Interviewer: How does a nanobody grip a mostly helical surface where acidic and basic side chains surround a few hydrophobic ones? That is the problem posed by this DUF7344 domain-containing protein from Haloterrigena.

The target sequence is: MTGEPPIDGVGSGPYLDEFFAALANYRRRCVLHYLRAEGRASLGGIARQIAAWERAYRSDIGSAELLDRIEIELFHIHLPRLREVSLVGYDRQTSLVIYRDPPDIVKAILDLCTSRDIPS

The starting nanobody is: DVQLVESGGGLVHPGGSLRLSCAASGRTESIDELGWFRQAPGKDREFVAAIRSSNGTTYYADSVQGRFTISRDNDKNSVYLQMNSLKPEDTAVYYCAARKKRRGPDTVGYEEYWGRGTQVTVSS

Predicted complex (target, then binder):
Amino acid sequence: MTGEPPIDGVGSGPYLDEFFAALANYRRRCVLHYLRAEGRASLGGIARQIAAWERAYRSDIGSAELLDRIEIELFHIHLPRLREVSLVGYDRQTSLVIYRDPPDIVKAILDLCTSRDIPS
Amino acid sequence: DVQLVESGGGLVHPGGSLRLSCAASGRTESIDELGWFRQAPGKDREFVAAIRSSNGTTYYADSVQGRFTISRDNDKNSVYLQMNSLKPEDTAVYYCAARKKRRGPDTVGYEEYWGRGTQVTVSS
Repeated sequence: MTGEPPIDGVGSGPYLDEFFAALANYRRRCVLHYLRAEGRASLGGIARQIAAWERAYRSDIGSAELLDRIEIELFHIHLPRLREVSLVGYDRQTSLVIYRDPPDIVKAILDLCTSRDIPS
Repeated sequence: DVQLVESGGGLVHPGGSLRLSCAASGRTESIDELGWFRQAPGKDREFVAAIRSSNGTTYYADSVQGRFTISRDNDKNSVYLQMNSLKPEDTAVYYCAARKKRRGPDTVGYEEYWGRGTQVTVSS
């Protein structure tokens, strides 16, 4: 019975399902890990970083092939998915992907995932 | 601006084959990628296969590698997906998608177009 609901409902139980769904993908979490540090980046820059992290786990894939597959998935699937939940934005003038300040729960999840997602 | 129309979906038994087609029309100059994506009920949309115009290279999701083949008609902006050895896990709506270069001072701008999808059902 509080007279002041959560500011925007972000992080509440029903809304939380959308954040978990968005974070239930290694490459989407990697986008957020990278942008958290960089603030903004090009599609190609994000794809190169993810490819580098994945090559640390799967050294038998050629770098050009892996990079292109990551870029295709980022463009058509992952970035739109993250945009839908307002975790990233897109600047059409510069064609850069922009980190949106996420709710504390998302930051906490990313913190917990970092040692598992990013190679040492 | 760009319209994508899929066809060729249907019902098949496990182990069967289907061939999907996607015709691109409208302002199709500067399309530099055509591909297939799929979405099963209650699941995220996922990448299936793509072909890039810049180098003609094809790309496949691990789950379909060796079973599916993407091809393109060189005289048209049409793309096909030959699906062999189909499994119940391949059941989904299959979407054609295109990436089109956007002209501007920044050469990395792109636009995305999707078809309405075609249903593929693999069931015994």

Designer: Structures and binding effects here are computed estimates, untested by experiment. Numbering runs sequentially along each chain, with no antibody scheme. The target's I72, F75, H76 and I77 offer packing surface, which the binder's framework F37, F47 and W114 help cover. Around it, the binder's R52 pairs with target D68 and E71, its D62 with R69, and its D44 with R28 and R81.

Interviewer: What does D106R/E112S do in the binder's CDR3?

Designer: It is predicted to improve binding and becomes the running best. S112 keeps the glutamate's contact with target F75 and adds a hydrogen bond to H76, so a small hydroxyl may fit better there. Position 106 stays peripheral. Binder T107 gains a hydrogen bond to target S95, while binder R99 loses its salt bridge to E71.

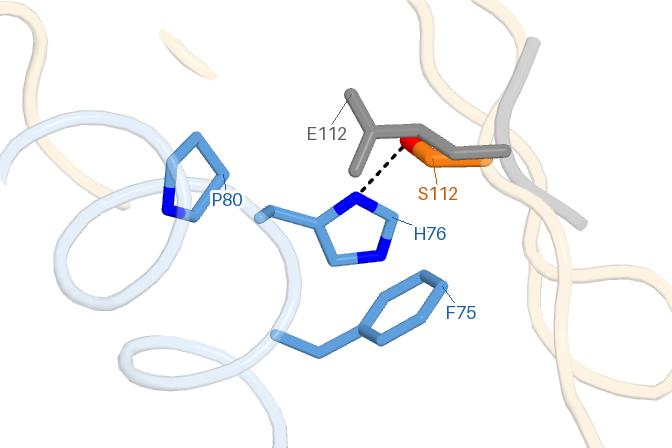
E112S near target F75, H76 and P80, with the old side chain gray, the new one orange and target residues blue. In every panel, a dashed line is a polar contact in that particular model; the discussion ignores those that don't recur across predictions.

Interviewer: And Y110V/S112D, in the same loop?

Designer: Predicted affinity falls. Both residues still lie against target F75, but the hydrogen bonds to H76 and S95 disappear, which may explain the cost.

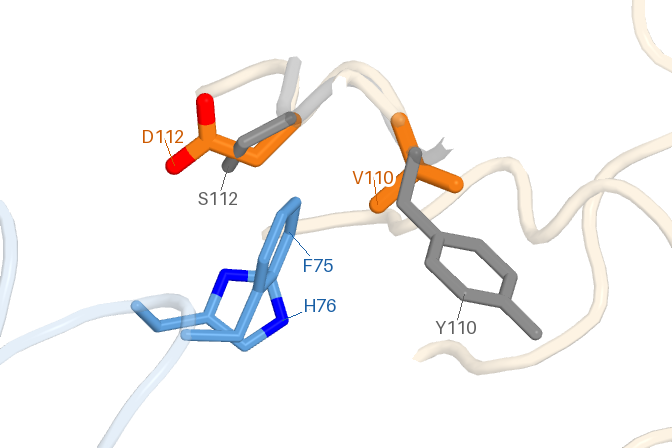
S112D and Y110V beside target F75 and H76.

Interviewer: What about Y59K/R99Q, in CDR2 and CDR3?

Designer: Predicted binding is far weaker, with no reliable placement of the binder. Y59 had hydrogen-bonded to target D68 and covered R69 and I72, while R99 lay against F75. Either loss could matter.

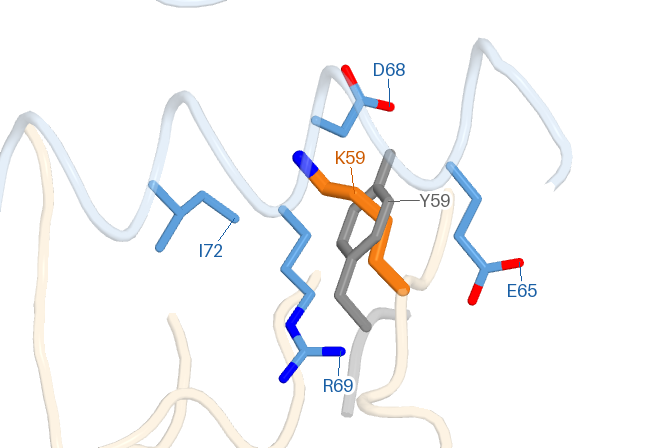
Y59K near target E65, D68, R69 and I72.

Interviewer: How does R106G/T107I fare in CDR3?

Designer: Predicted affinity is about level, so the running best stays. I107 trades threonine's hydrogen bonds to target T94 and S95 for hydrophobic contact with F75 and Y90, perhaps an even exchange. G106, like the arginine, only grazes the target.

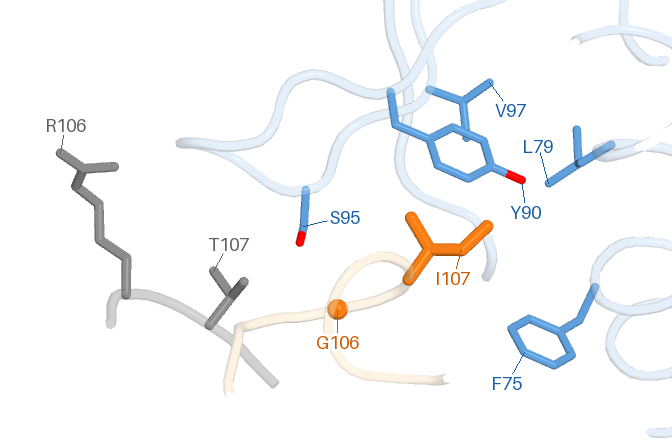
T107I and R106G near target F75, Y90 and S95, with the old binder overlaid on the new pose.

Interviewer: And T107R/S112I?

Designer: That pair is predicted to impair binding severely, and the pose becomes uncertain. It removes the hydroxyls from two residues that bonded to target S95 and H76, and adds bulk at both.

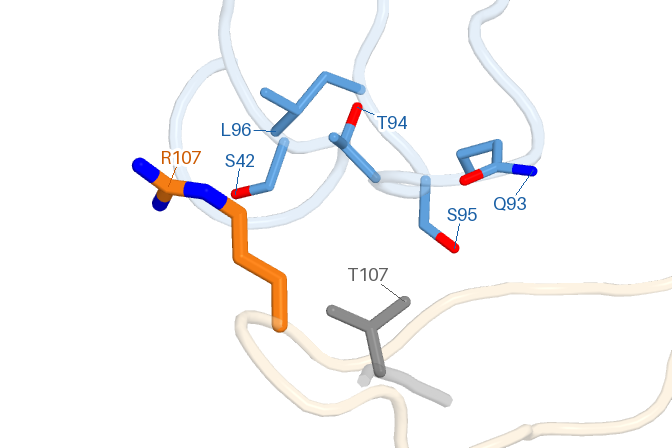
T107R near target Q93, T94, S95 and L96.

Interviewer: What happens with R52G/R106L, in CDR2 and CDR3?

Designer: Predicted binding is weaker. Glycine cannot replace arginine's salt bridges to target D68 and E71, the likeliest cause, since L106 merely brushes Q93 as R106 did.

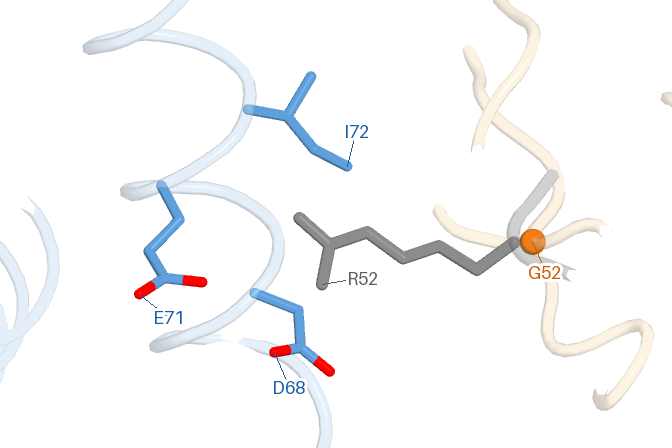
R52G opposite target D68, E71 and I72.

Interviewer: How about the CDR3 neighbors, Y110F/E111Y?

Designer: Predicted affinity falls sharply, and no dependable pose emerges. Y110 had rested on target F75, and E111 had paired with R92. Phenylalanine removes only a hydroxyl, so I suspect the lost charge pair, though neither mutation is isolated.

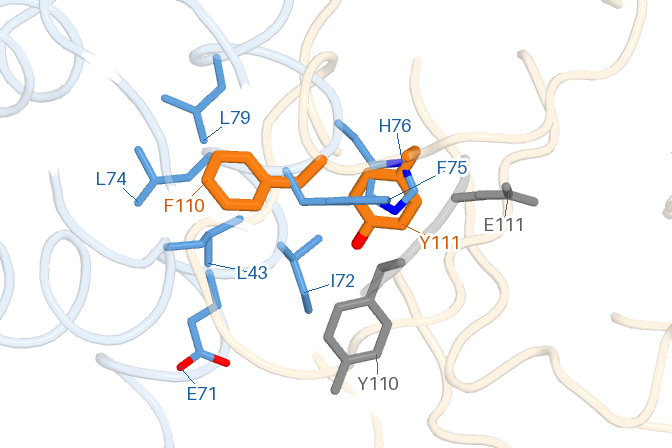
Y110F and E111Y near target E71, F75 and H76, with the variant overlaid on the earlier pose.

Interviewer: What does E33Y/R99D do, across CDR1 and CDR3?

Designer: Predicted binding is much weaker, with the binder's position unresolved. E33 had touched target I72 and hydrogen-bonded to H76. A ring may crowd that spot, and reversing the charge at 99 could repel the target's E71.

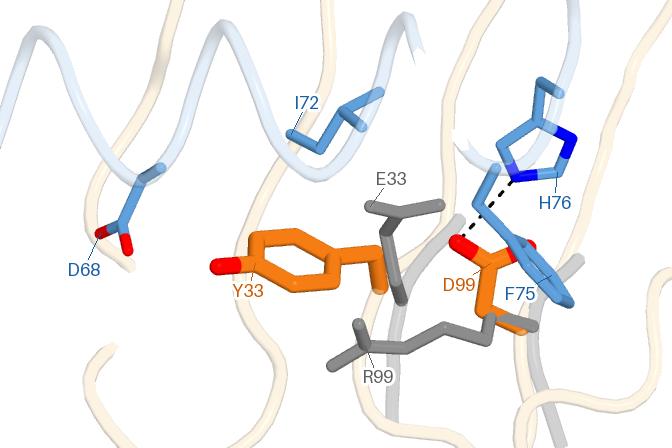
E33Y and R99D near target D68, I72, F75 and H76.

Interviewer: And A97L/A98T, at the base of CDR3?

Designer: Predicted affinity drops steeply. Both alanines only skimmed target H76. L97 now presses against it and T98 stays marginal, while binder R52 loses its salt bridge to D68. The added bulk may shift the binder.

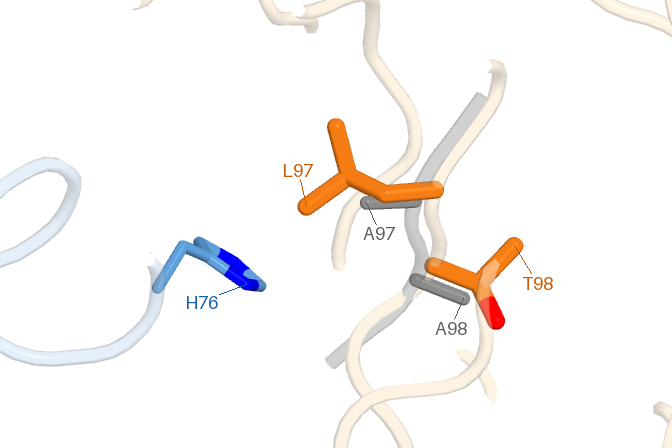
A97L and A98T beside target H76.

Interviewer: What comes of E33D/V108L, in CDR1 and CDR3?

Designer: It is predicted to impair binding. The shorter D33 keeps contact with target I72 but loses the hydrogen bond to H76, and L108 stays at the fringe near S95. Binder Y59 also loses its packing on R69, so the cause is hard to place.

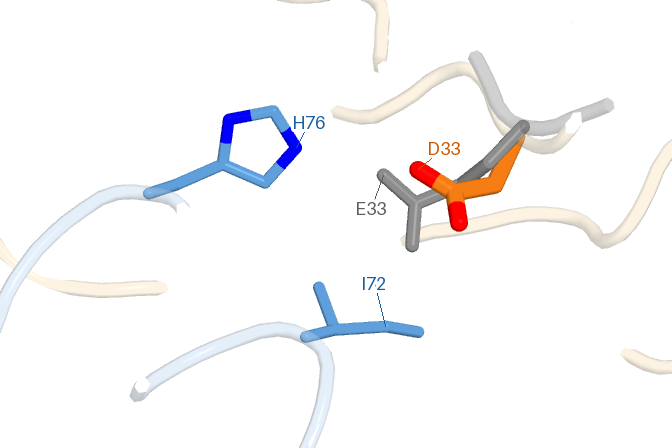
E33D beside target I72 and H76.

Interviewer: How does R102L/T107K turn out in CDR3?

Designer: Predicted binding is essentially unchanged, and neither mutation is kept. L102 removes a positive charge near target R92, but K107 gives up the hydrogen bonds to T94 and S95. The effects may cancel.

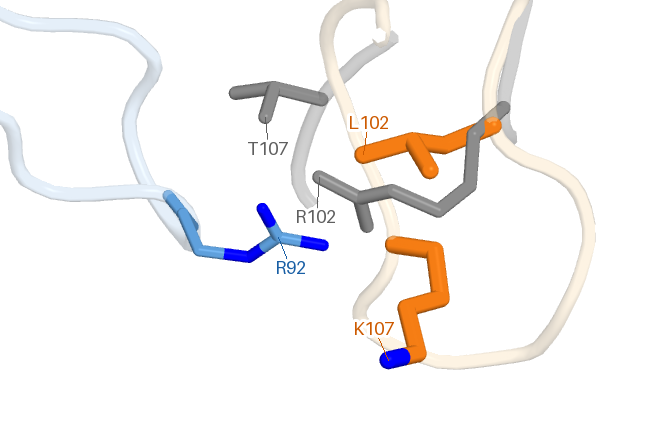
T107K and R102L with target R92, the old binder overlaid on the new pose.

Interviewer: And Y110R/S112I?

Designer: Predicted affinity falls a long way, without a trustworthy pose. Both original residues touched target F75, and isoleucine cannot make serine's hydrogen bond to H76. S112I has now accompanied large predicted losses with different partners, which makes it the suspect.

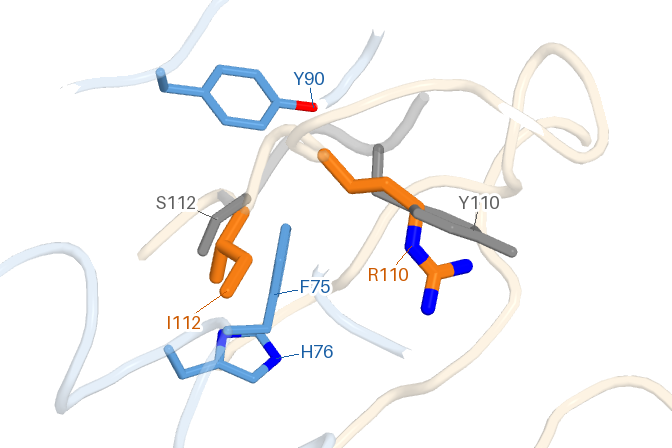
Y110R and S112I near target F75, H76 and Y90, with the variant overlaid on the earlier pose.

Interviewer: What about R106K/Y110K?

Designer: Predicted affinity holds about steady, and the running best stands. Neither lysine makes a lasting contact, whereas Y110 had lain on target F75. Binder R45 and W114 gain packing on I77, which may compensate. The ring at 110 appears dispensable.

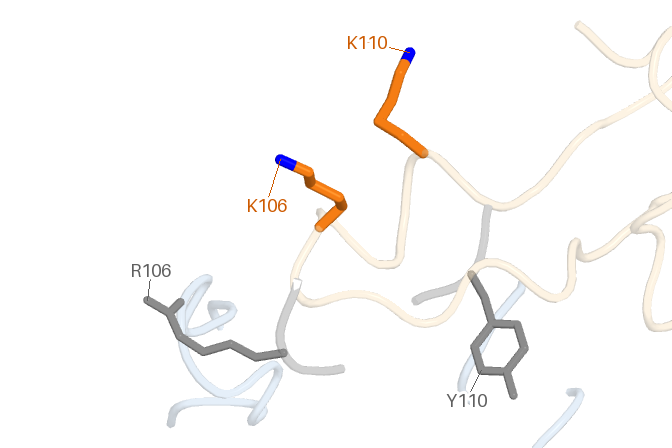
Y110K and R106K, with the old binder overlaid on the new pose and no target residue close enough to draw.

Interviewer: What does E33D/Y110D do?

Designer: Predicted binding is stronger, and this becomes the running best. D110 still contacts target F75, binder R99 regains its salt bridge to E71, and binder R102 no longer sits close to R92. D33 itself loses the contacts with I72 and H76 and lies near the like-charged E71. The gain may therefore come from CDR3 settling differently, though neither mutation is tried alone.

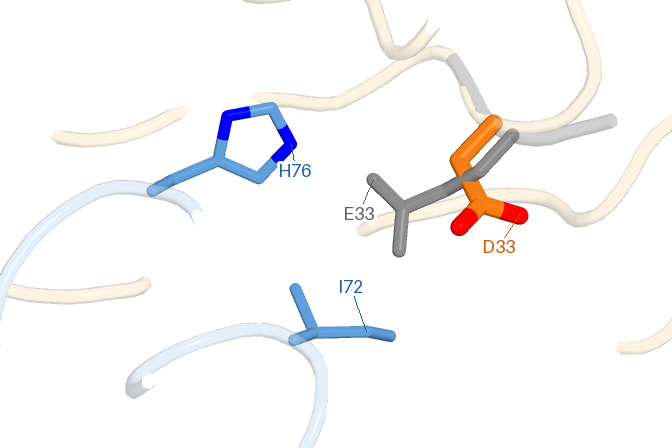
E33D near target I72 and H76.

Interviewer: From that design, how does R106S/S112T fare?

Designer: It is predicted to impair binding greatly. R106 lies against target E71 in the running best, and serine gives that up, while the bridge from binder R99 to E71 also goes. T112 keeps the hydrogen bond to H76 but leaves F75, so that bond alone is apparently insufficient.

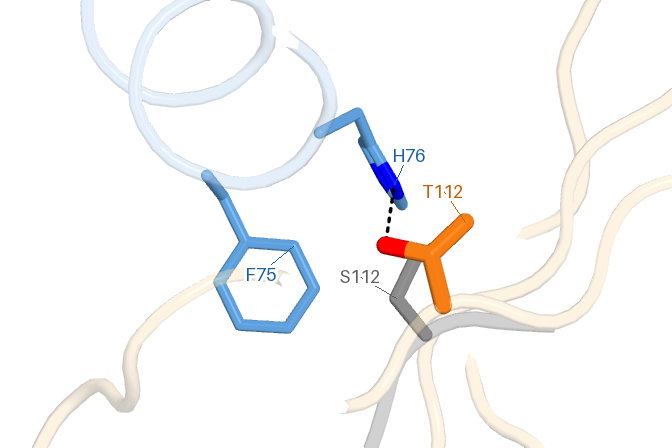
S112T beside target F75 and H76.

Interviewer: And G109H/S112V, both in CDR3?

Designer: Predicted binding is far weaker, and the model settles on no credible pose. Valine lacks the hydroxyl that bonded to target H76. G109 only grazed S95, but histidine could restrict the loop's backbone.

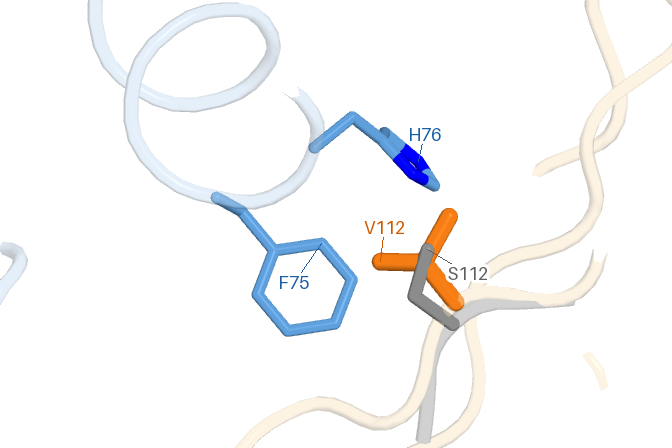
S112V near target F75 and H76, with the variant overlaid on the earlier pose.

Interviewer: What follows from V108I/D110Y?

Designer: Predicted affinity falls. Binder V108 had nestled against target Y90, S95 and V97, whereas I108 makes only a backbone hydrogen bond to S95. Y110 touches F75 as aspartate did, but binder R102 is back near R92. This fits the idea that the loop's arrangement matters.

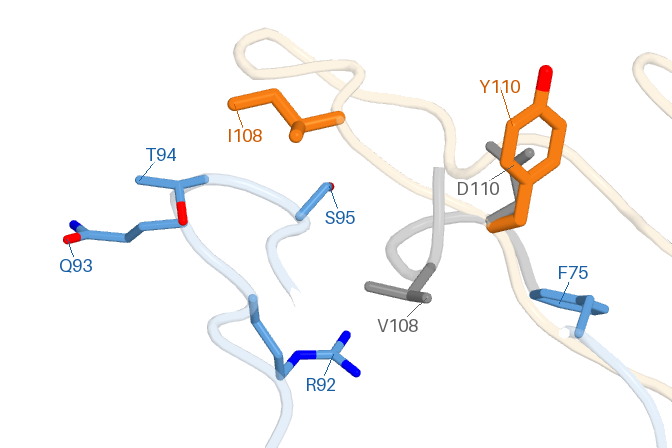
V108I and D110Y near target F75, R92 and S95, with the old binder overlaid on the new pose.

Interviewer: And Y59Q/S112N?

Designer: Predicted binding is about the same, so the running best is retained. Q59 only skims the helix where tyrosine packed and bonded to target D68. N112 touches F75 and hydrogen-bonds to both the side chain and backbone of H76, possibly offsetting that loss.

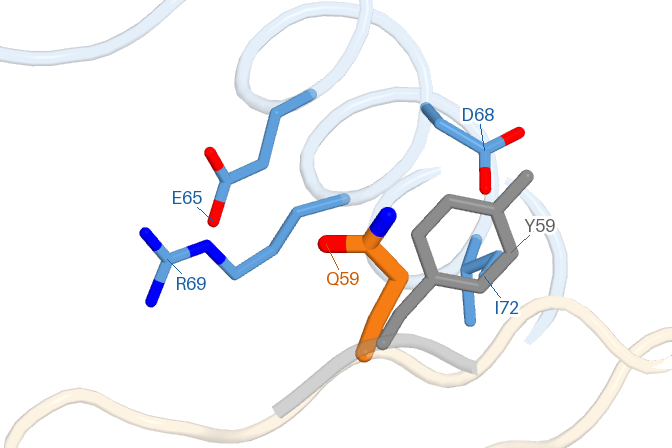
Y59Q near target E65, D68, R69 and I72.

Interviewer: Which design is best overall?

Designer: The one carrying E33D/D106R/Y110D/E112S. Its predicted binding is far stronger than the starting nanobody's, and its interface is modeled with confidence.

Its sequence is: DVQLVESGGGLVHPGGSLRLSCAASGRTESIDDLGWFRQAPGKDREFVAAIRSSNGTTYYADSVQGRFTISRDNDKNSVYLQMNSLKPEDTAVYYCAARKKRRGPRTVGDESYWGRGTQVTVSS

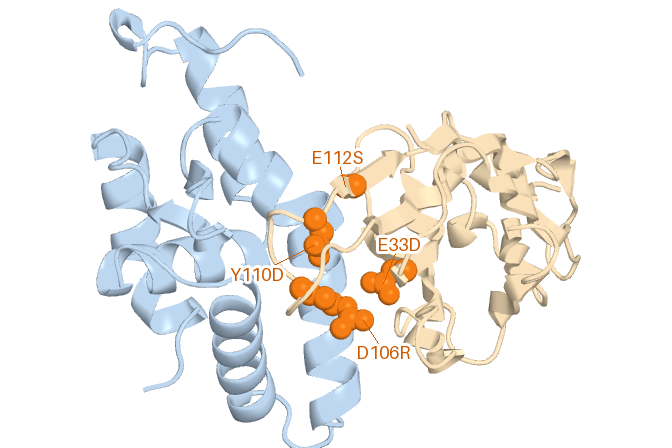
The final complex, target pale blue and binder pale orange, with side chains that differ from the start as orange spheres.

Interviewer: So what does this target want from a binder?

Designer: The predictions favor aromatic cover for the target's I72, H76 and I77, supplied by binder F37, F47 and W114, with complementary charges around it. Binder R52 and R99 face the acidic D68 and E71 patch, while binder D44 and D62 meet target arginines. The framework residues are never varied, so their roles rest on modeled contacts alone.

At binder position 112, the predictions favor a small, neutral, polar residue that touches F75 and bonds to H76: serine, or possibly asparagine. They also favor aspartate at 110 together with aspartate at 33, and valine at 108 against the target's Y90, S95 and V97. Tyrosine at 59 covers the helix, though glutamine is tolerated alongside N112.

Avoid beta-branched residues at 112, extra bulk at 97 and 98, and removing the arginines at 52 and 99 or the glutamate at 111. Each accompanies weaker predicted binding, though always with a second mutation that may share the blame.